# Redesigning a minibinder against a HEAT repeat protein

The target is a HEAT repeat domain-containing protein from Streptomycetaceae.

Target sequence: MKHLRKTAVDLVLGEQSTHELPMLAAEALARGVDSPALRTLAGLSRADASRELFWQAMAELGFPRPDPETAWHHRMRWAAQSLLRGELSPYDASDQIYWCASHLERSPHATSVTDRFLGLQLAWEELQGQAPAVEDQMREAATALLRASPDAPRP

Starting binder: SKTPLEQAIDAVEAAMEELEDQGLQMSPEYKALHKLHAKLLKELLRIRIENGEATPFNFSRFR

This is the structural model for those sequences.
């Protein structure tokens, strides 16, 4: 299910090719994720109806199409989670979080998030002798981001 | 009074906001502005650290 949710967000934000959707559906079925529209999508040889069928499948699986603001929040939260799991470096995580936050509705909170992660990214790049302290601060910032976000994705 | 760097940051933010209002957040122009914005903010942080006004751990573009 995680891979389909990532695909959904990428599709909303214009970063997912529709011709790949049948293969992604087949891979999800192989992992045990199943719905009637997902089965139909996996069998398509052309991309013509793949987008509509993908959204039908996501609705059947209980994951409605997010609006763009919600999609950016998901991606930002996933970057923070990936940092905490050791799946992203501090540089890559801060870069992704900053990019996502710049697309959110402007607010003092969104600005505070971007400033904190840019400062830590600079420290990572330029204060090499403090790398463990910078990584600790980056993890603390990611934890705070996840606690402050009320828009947790729901199945 | 704002420094020229702070004025440049404001101008880049205003340009990004204009492209956002037009739905052009994924345009090459917006991506270029976003990269410039990050560079300008990091330069502001470097200057404030040099002047004793910030650390990387407490940076805010607001004074």
């Amino acid at each position: 299910m995680k891979h389909l949710r990532k695909t959904a967000v990428d599709l909303v934000l214009g970063e997912q090719s529709t011709h790949e959707l049948p293969m992604l559906a087949a891979e999800a079925l192989a992992r045990g994720v199943d719905s009637p529209a997902l089965r139909t999508l996996a069998g398509l040889s052309r991309a013509d109806a793949s987008r509509e069928l993908f959204w039908q499948a996501m609705a059947e699986l209980g994951f409605p199409r997010p609006d763009p603001e919600t999609a950016w929040h998901h991606r930002m939260r996933w970057a923070a989670q990936s940092l905490l799991r050791g799946e992203l470096s501090p540089y890559d995580a801060s870069d992704q979080i900053y990019w996502c936050a710049s697309h959110l509705e402007r607010s003092p909170h969104a600005t505070s998030v971007t400033d904190r992660f840019l400062g830590l990214q600079l420290a990572w790049e330029e204060l090499q002798g403090q790398a463990p302290a910078v990584e600790d601060q980056m993890r603390e910032a990611a934890t705070a981001l996840l606690r402050a976000s009320p828009d947790a994705p729901r199945p | 009074s704002k420094t020229p760097l702070e004025q440049a940051i404001d101008a880049v933010e205003a340009a990004m906001e204009e492209l956002e209002d037009q739905g052009l957040q994924m345009s090459p122009e917006y991506k270029a502005l976003h990269k410039l914005h990050a560079k300008l903010l990091k330069e502001l942080l470097r200057i404030r650290i040099e002047n004793g006004e910030a650390t990387p751990f407490n940076f805010s573009r607001f004074r």

All structures and binding effects described here were predicted by computation, not measured.

Candidate 1 made the changes H34N and P56D. The binder's His34 had rested against target Tyr98 and Trp99 and hydrogen-bonded to Ser102, while its loop residue Pro56 touched target Ala123. The variant was predicted to bind better and became the parent. Asn34 kept the Trp99 and Ser102 contacts but left Tyr98, and Asp56 made no lasting contact. These losses do not explain the gain, which may have come from an accompanying shift in the binder's position.

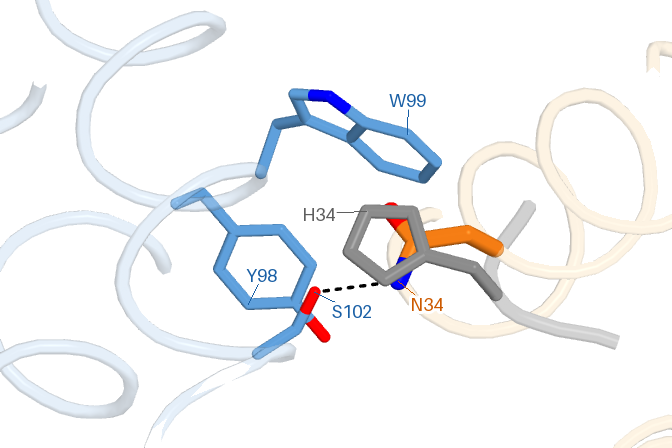
H34N beside target Tyr98, Trp99 and Ser102, with the old side chain gray, the new one orange and target residues blue. These views use one predicted model apiece and draw its polar contacts as dashes; a bond that most other predictions lack is treated as absent in the text.

Candidate 2 combined N34H and A38Q in the binder's second helix, where Asn34 had contacted target Trp99 and Ser102, and Ala38 target Tyr98. The model had the target bound better than by the parent, so both changes were kept. The restored histidine regained Tyr98, and Gln38 added hydrogen bonds to target Asp95 and Gln121. Glutamine's amide probably reached partners that alanine could not, though either change may have contributed.

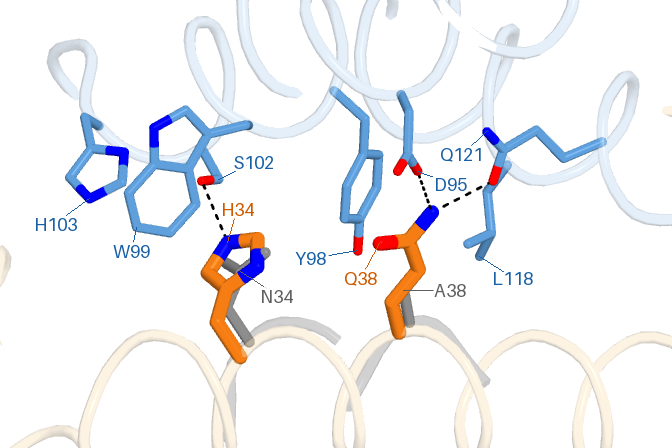
N34H and A38Q among target Asp95, Tyr98, Trp99, Ser102 and Gln121.

Candidate 3 carried R46K and F62Y. Binder Arg46 had lain against target Leu122, and Phe62, near the chain's end, against target Ala133, Val134 and Gln137. Predicted affinity stayed about the same, and the parent was retained. Lys46 kept Leu122 and formed a salt bridge with target Glu126, while Tyr62 found no stable partner. Either a gain offset a loss, or neither mattered much.

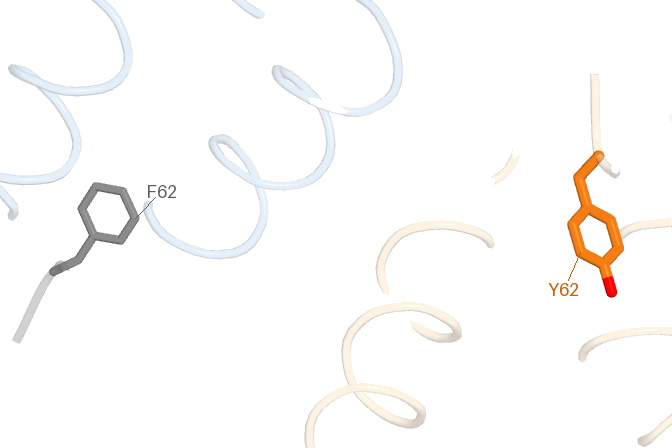
F62Y, with the parent overlaid on the new pose and no target residue near enough to draw.

Candidate 4 introduced M26L and K35Y. The binder's loop residue Met26 had touched target Glu15, Trp72 and Trp99, and Lys35 had paired with target Asp95. Carrying both, the binder was predicted to be weaker than the parent. Leu26 reached only target Leu13 and Trp72, Tyr35 made no persistent contact, and binder Lys31 lost its salt bridge to Glu15. Leucine's shorter, branched shape and the missing charge at 35 were both plausible causes.

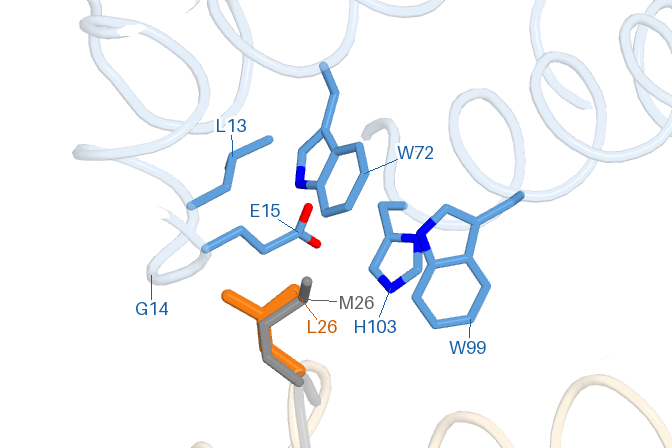
M26L near target Leu13, Glu15, Trp72 and Trp99.

Candidate 5 paired K42L with F62L. Binder Lys42 had run along target Leu118 and Leu122, hydrogen-bonding to Gln121 and forming a salt bridge with Glu125; Phe62 had touched target Ala133, Val134 and Gln137. Together, the changes appeared to disfavor binding strongly in the model. Leu42 preserved the hydrophobic packing but neither polar bond, and Leu62 disengaged. Since candidate 3 had tolerated disengagement at 62, losing the lysine's charged tip was the likelier cause.

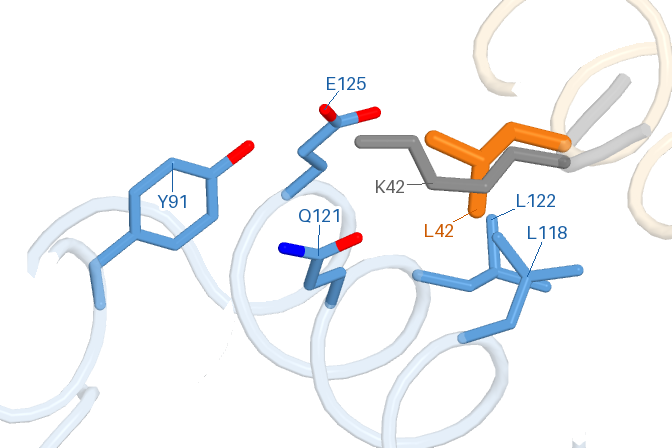
K42L beside target Leu118, Gln121, Leu122 and Glu125.

Candidate 6 made Q38M and F59Y. Binder Gln38 had touched target Tyr98 and hydrogen-bonded to Asp95 and Gln121, while loop residue Phe59 lay on target Leu122 and Ala123. The variant probably bound better, by prediction, and became the parent. Met38 packed against both Tyr98 and target Leu118, whereas Tyr59 only grazed target Asp115. Filling that hydrophobic spot may have outweighed the lost polar bonds, which also included those from binder His34 to Ser102 and binder Lys35 to Asp95.

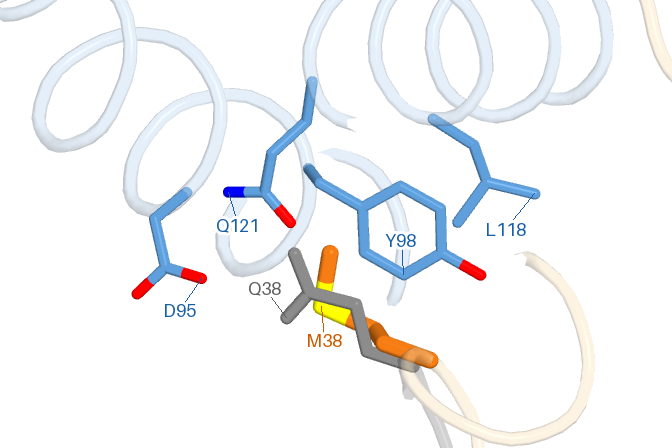
Q38M among target Asp95, Tyr98, Leu118 and Gln121.

Candidate 7 combined H37N, M38A and Y59F. In the binder, His37 had brushed target Tyr98, Met38 had contacted Tyr98 and Leu118, and Tyr59 had skimmed target Asp115. The variant was predicted to bind much worse. Ala38 no longer reached Leu118, Asn37 lost touch with the target, and Phe59 behaved like the tyrosine. The Lys31 bridge to target Glu15 also broke. The result fitted a need for a long side chain at 38 without isolating it.

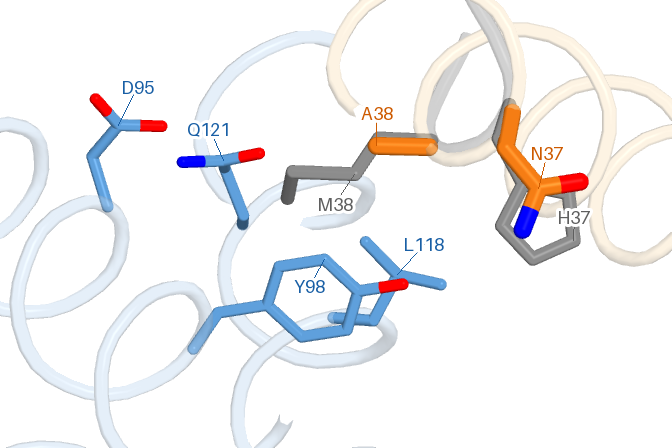
M38A and H37N near target Asp95, Tyr98, Leu118 and Gln121.

Candidate 8 carried M26R and H34W. Binder Met26 had sat against target Glu15, Trp72 and Trp99, and His34 against target Tyr98 and Trp99. Following these changes, the target was expected to be bound far more weakly than by the parent. No reliable complex emerged, so new contacts could not be read. A charge at 26 or a bulky indole at 34 may have fitted poorly among these aromatic rings.

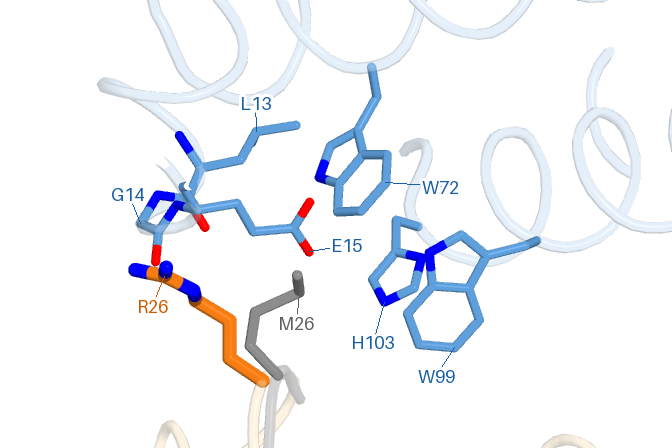
M26R overlaid on the parent's pose, near target Glu15, Trp72 and Trp99.

Candidate 9 introduced L41M and R46F, both in the binder's second helix. Leu41 had rested on target Leu118, and Arg46 on target Leu122. Predicted affinity fell sharply. Met41 turned to target Tyr98, Phe46 stayed on Leu122, and the whole binder shifted, parting its Met26 from target Trp72 and its Tyr30 from target Trp99. Leucine may have seated the helix better, and phenylalanine offered no charge for nearby target Glu126.

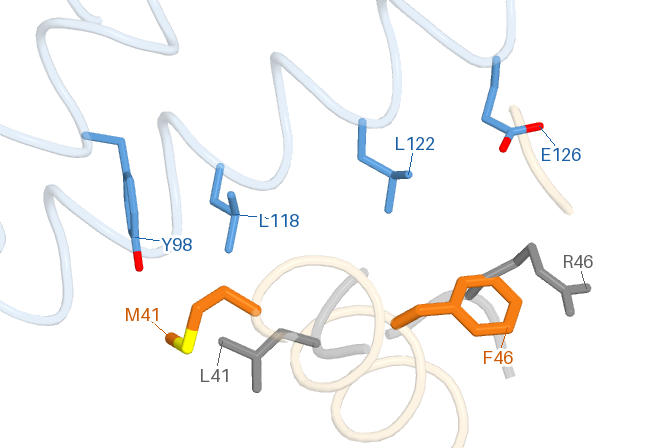
L41M and R46F with target Tyr98, Leu118, Leu122 and Glu126.

Candidate 10 made H34V, L45F and R46N. Binder His34 had contacted target Tyr98 and Trp99, while Leu45 and Arg46 both leaned on target Leu122. With all three changes, the binder was probably far weaker than the parent, according to the model, which could not place it with confidence. Valine and asparagine are both shorter than what they replaced and less favorable in helices, and Phe45 may have crowded Leu122, but their effects could not be separated.

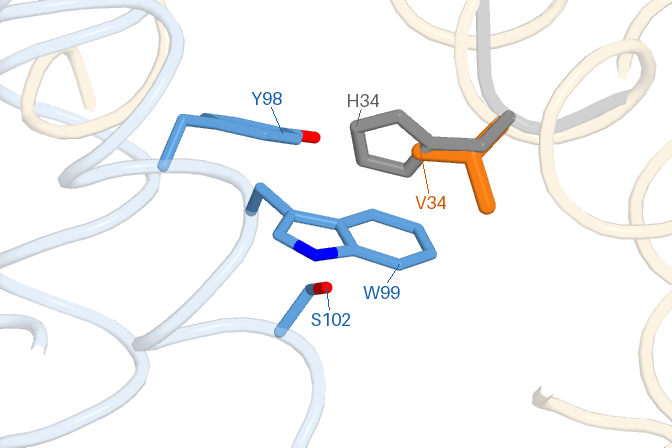
H34V overlaid on the parent's pose, beside target Tyr98, Trp99 and Ser102.

Candidate 11 changed the binder's final loop through D56P and S60A. Asp56 had lacked a consistent partner, and Ser60 had only grazed target Asp115. The pair appeared neutral for predicted binding and was not kept. Pro56 touched target Leu127, Ala60 remained peripheral, and binder Phe57 exchanged target Ala123 for Val134. The loop seemed to have rearranged its contacts with little net gain.

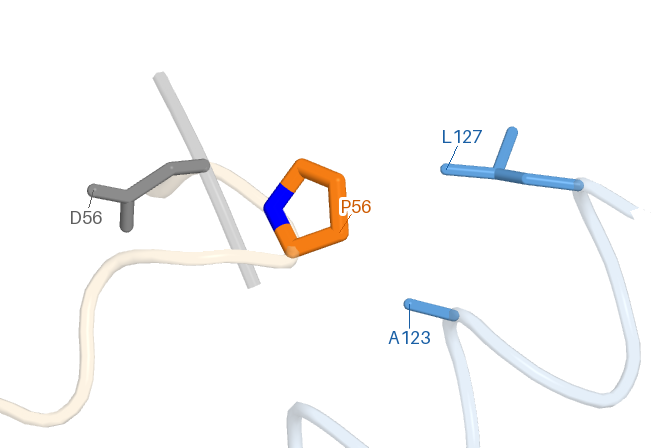
D56P beside target Ala123 and Leu127.

Candidate 12 combined H34R, Y59F and S60R. Binder His34 had lain against target Tyr98 and Trp99, with Tyr59 and Ser60 in light contact with target Asp115. The prediction was that this variant probably bound far worse. Arg34 left Tyr98 and formed a salt bridge with target Asp95, Phe59 settled on Asp115 and Leu118, and Arg60 found no partner. The binder shifted, pulling its Met26 off target Trp72 and its Lys31 off Glu15 and Trp99. The new salt bridge apparently could not repay that displacement.

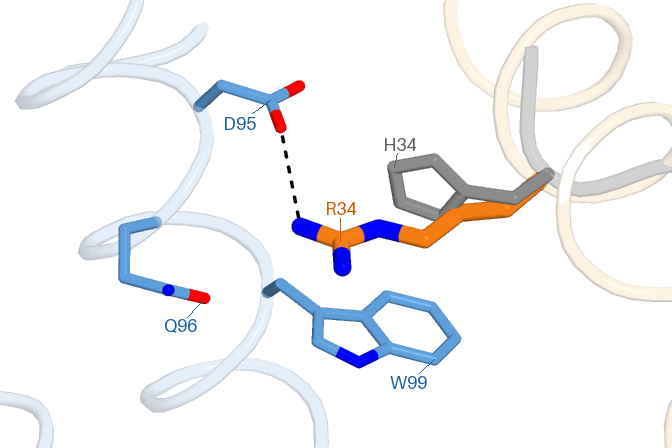
H34R near target Asp95, Gln96 and Trp99, with the parent overlaid on the new pose.

Candidate 13 carried M38K and S60N. Binder Met38 had contacted target Tyr98 and Leu118, and Ser60 had brushed target Asp115. The variant was computed to bind worse. Yet Lys38 kept the packing and added a salt bridge to target Asp95 and a hydrogen bond to Gln121, while Asn60 stayed marginal. The contacts alone do not explain the decline; stripping water from a charge in this partly hydrophobic site may have cost more than the bonds returned.

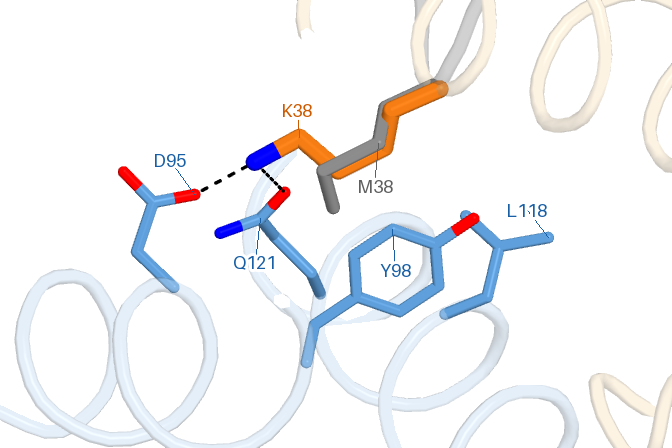
M38K among target Asp95, Tyr98, Leu118 and Gln121.

Candidate 14 introduced M26F and F57Y. Binder Met26 had touched target Glu15, Trp72 and Trp99, and loop residue Phe57 had covered target Gly119, Leu122 and Ala123. Following both changes, the target was expected to be bound worse than by the parent. Tyr57 kept its neighbors and added target Leu127, but Phe26 merely grazed target Leu13, and binder Lys31 again parted from Glu15. As with candidate 4, methionine's flexible reach seemed hard to replace.

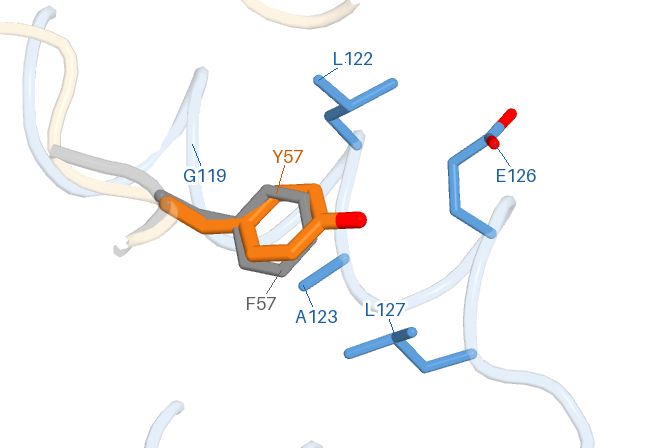
F57Y against target Gly119, Leu122, Ala123 and Leu127.

Candidate 15 made P28D, I49W and D56P, at binder positions that had no lasting contact with the target. Predicted affinity rose, and this became the parent. Trp49, late in the second helix, lay across target Glu126 and Leu127; Pro56 met target Gly119 and Ala123; and Asp28 stayed out of contact. Binder Arg61 also gained a salt bridge to target Asp115. Because D56P had been part of a neutral pair in candidate 11, the broad tryptophan ring was the likeliest contributor, although it was never tried alone.

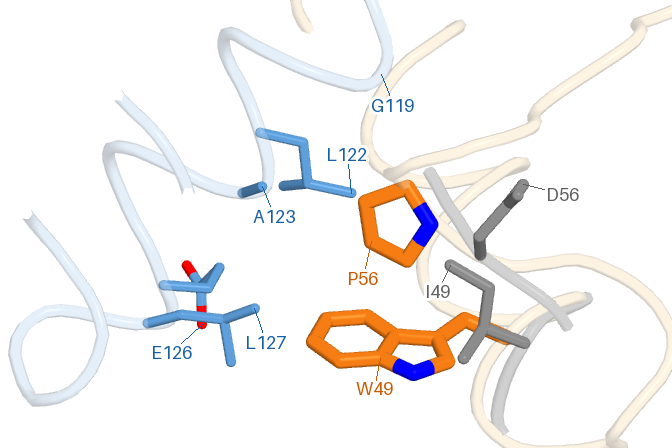
D56P and I49W near target Gly119, Ala123, Glu126 and Leu127, with the previous parent overlaid on the new pose.

Candidate 16 combined L45S, R61A and F62H. Binder Leu45 had rested on target Leu122, Arg61 had held target Asp115 through a salt bridge and a backbone hydrogen bond, and Phe62 had touched target Thr111. Carrying these changes, the binder was predicted to be much weaker than the parent, with no dependable bound position. Removing a hydrophobic contact from the helix and a charge pair from the loop probably loosened both at once.

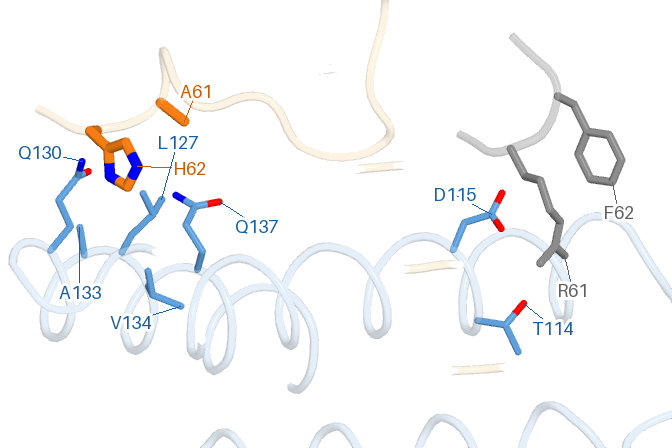
F62H and R61A overlaid on the parent's pose, near target Thr114, Asp115, Val134 and Gln137.

The best design was candidate 15, which differed from the start by P28D, A38M, I49W and F59Y. It was predicted to bind far better than the starting binder, with a confidently modelled interface.

Final binder: SKTPLEQAIDAVEAAMEELEDQGLQMSDEYKALHKLHMKLLKELLRIRWENGEATPFNYSRFR

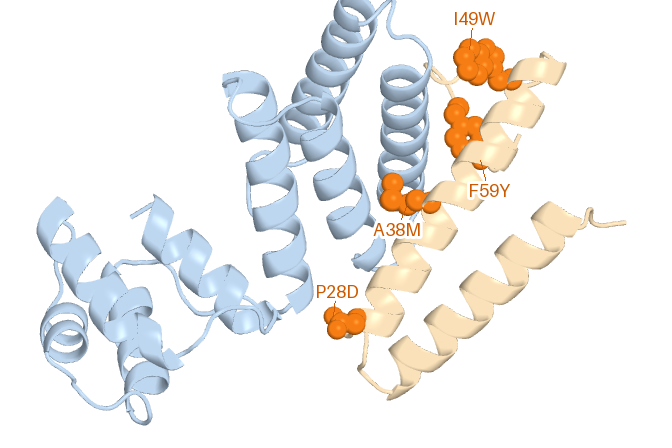
The final complex, with the target pale blue, the binder pale orange and side chains that differ from the start as orange spheres.

For this target, the predictions favored a binder helix that covered both the aromatic patch around Tyr98 and Trp99 and the hydrophobic stretch from Leu118 to Leu127. At the aromatic end, they favored flexible methionine at binder position 26, Tyr30 and Lys31 against target Trp99, and a modest polar side chain, histidine or asparagine, at 34. Further along, they favored methionine at 38, leucines at 41 and 45, and tryptophan at 49. Long, positive side chains suited 42 and 46, where they could lie on target Leu122 and reach Glu125 and Glu126. In the binder's loop, aromatic Phe57 covered a largely hydrophobic surface and Arg61 paired with target Asp115, while 56 and 62 seemed more tolerant.

The predictions disfavored designs that replaced Met26, put tryptophan, valine or arginine at 34, put lysine at 38 or returned it to alanine, replaced Leu41 or Leu45, or removed the charge at 42, 46 or 61. Every candidate carried several changes, so these preferences remain inferences. In the models, extra salt bridges were no guarantee of improvement, and filling hydrophobic sites while preserving the existing charge pairs at 42 and 61 looked more promising.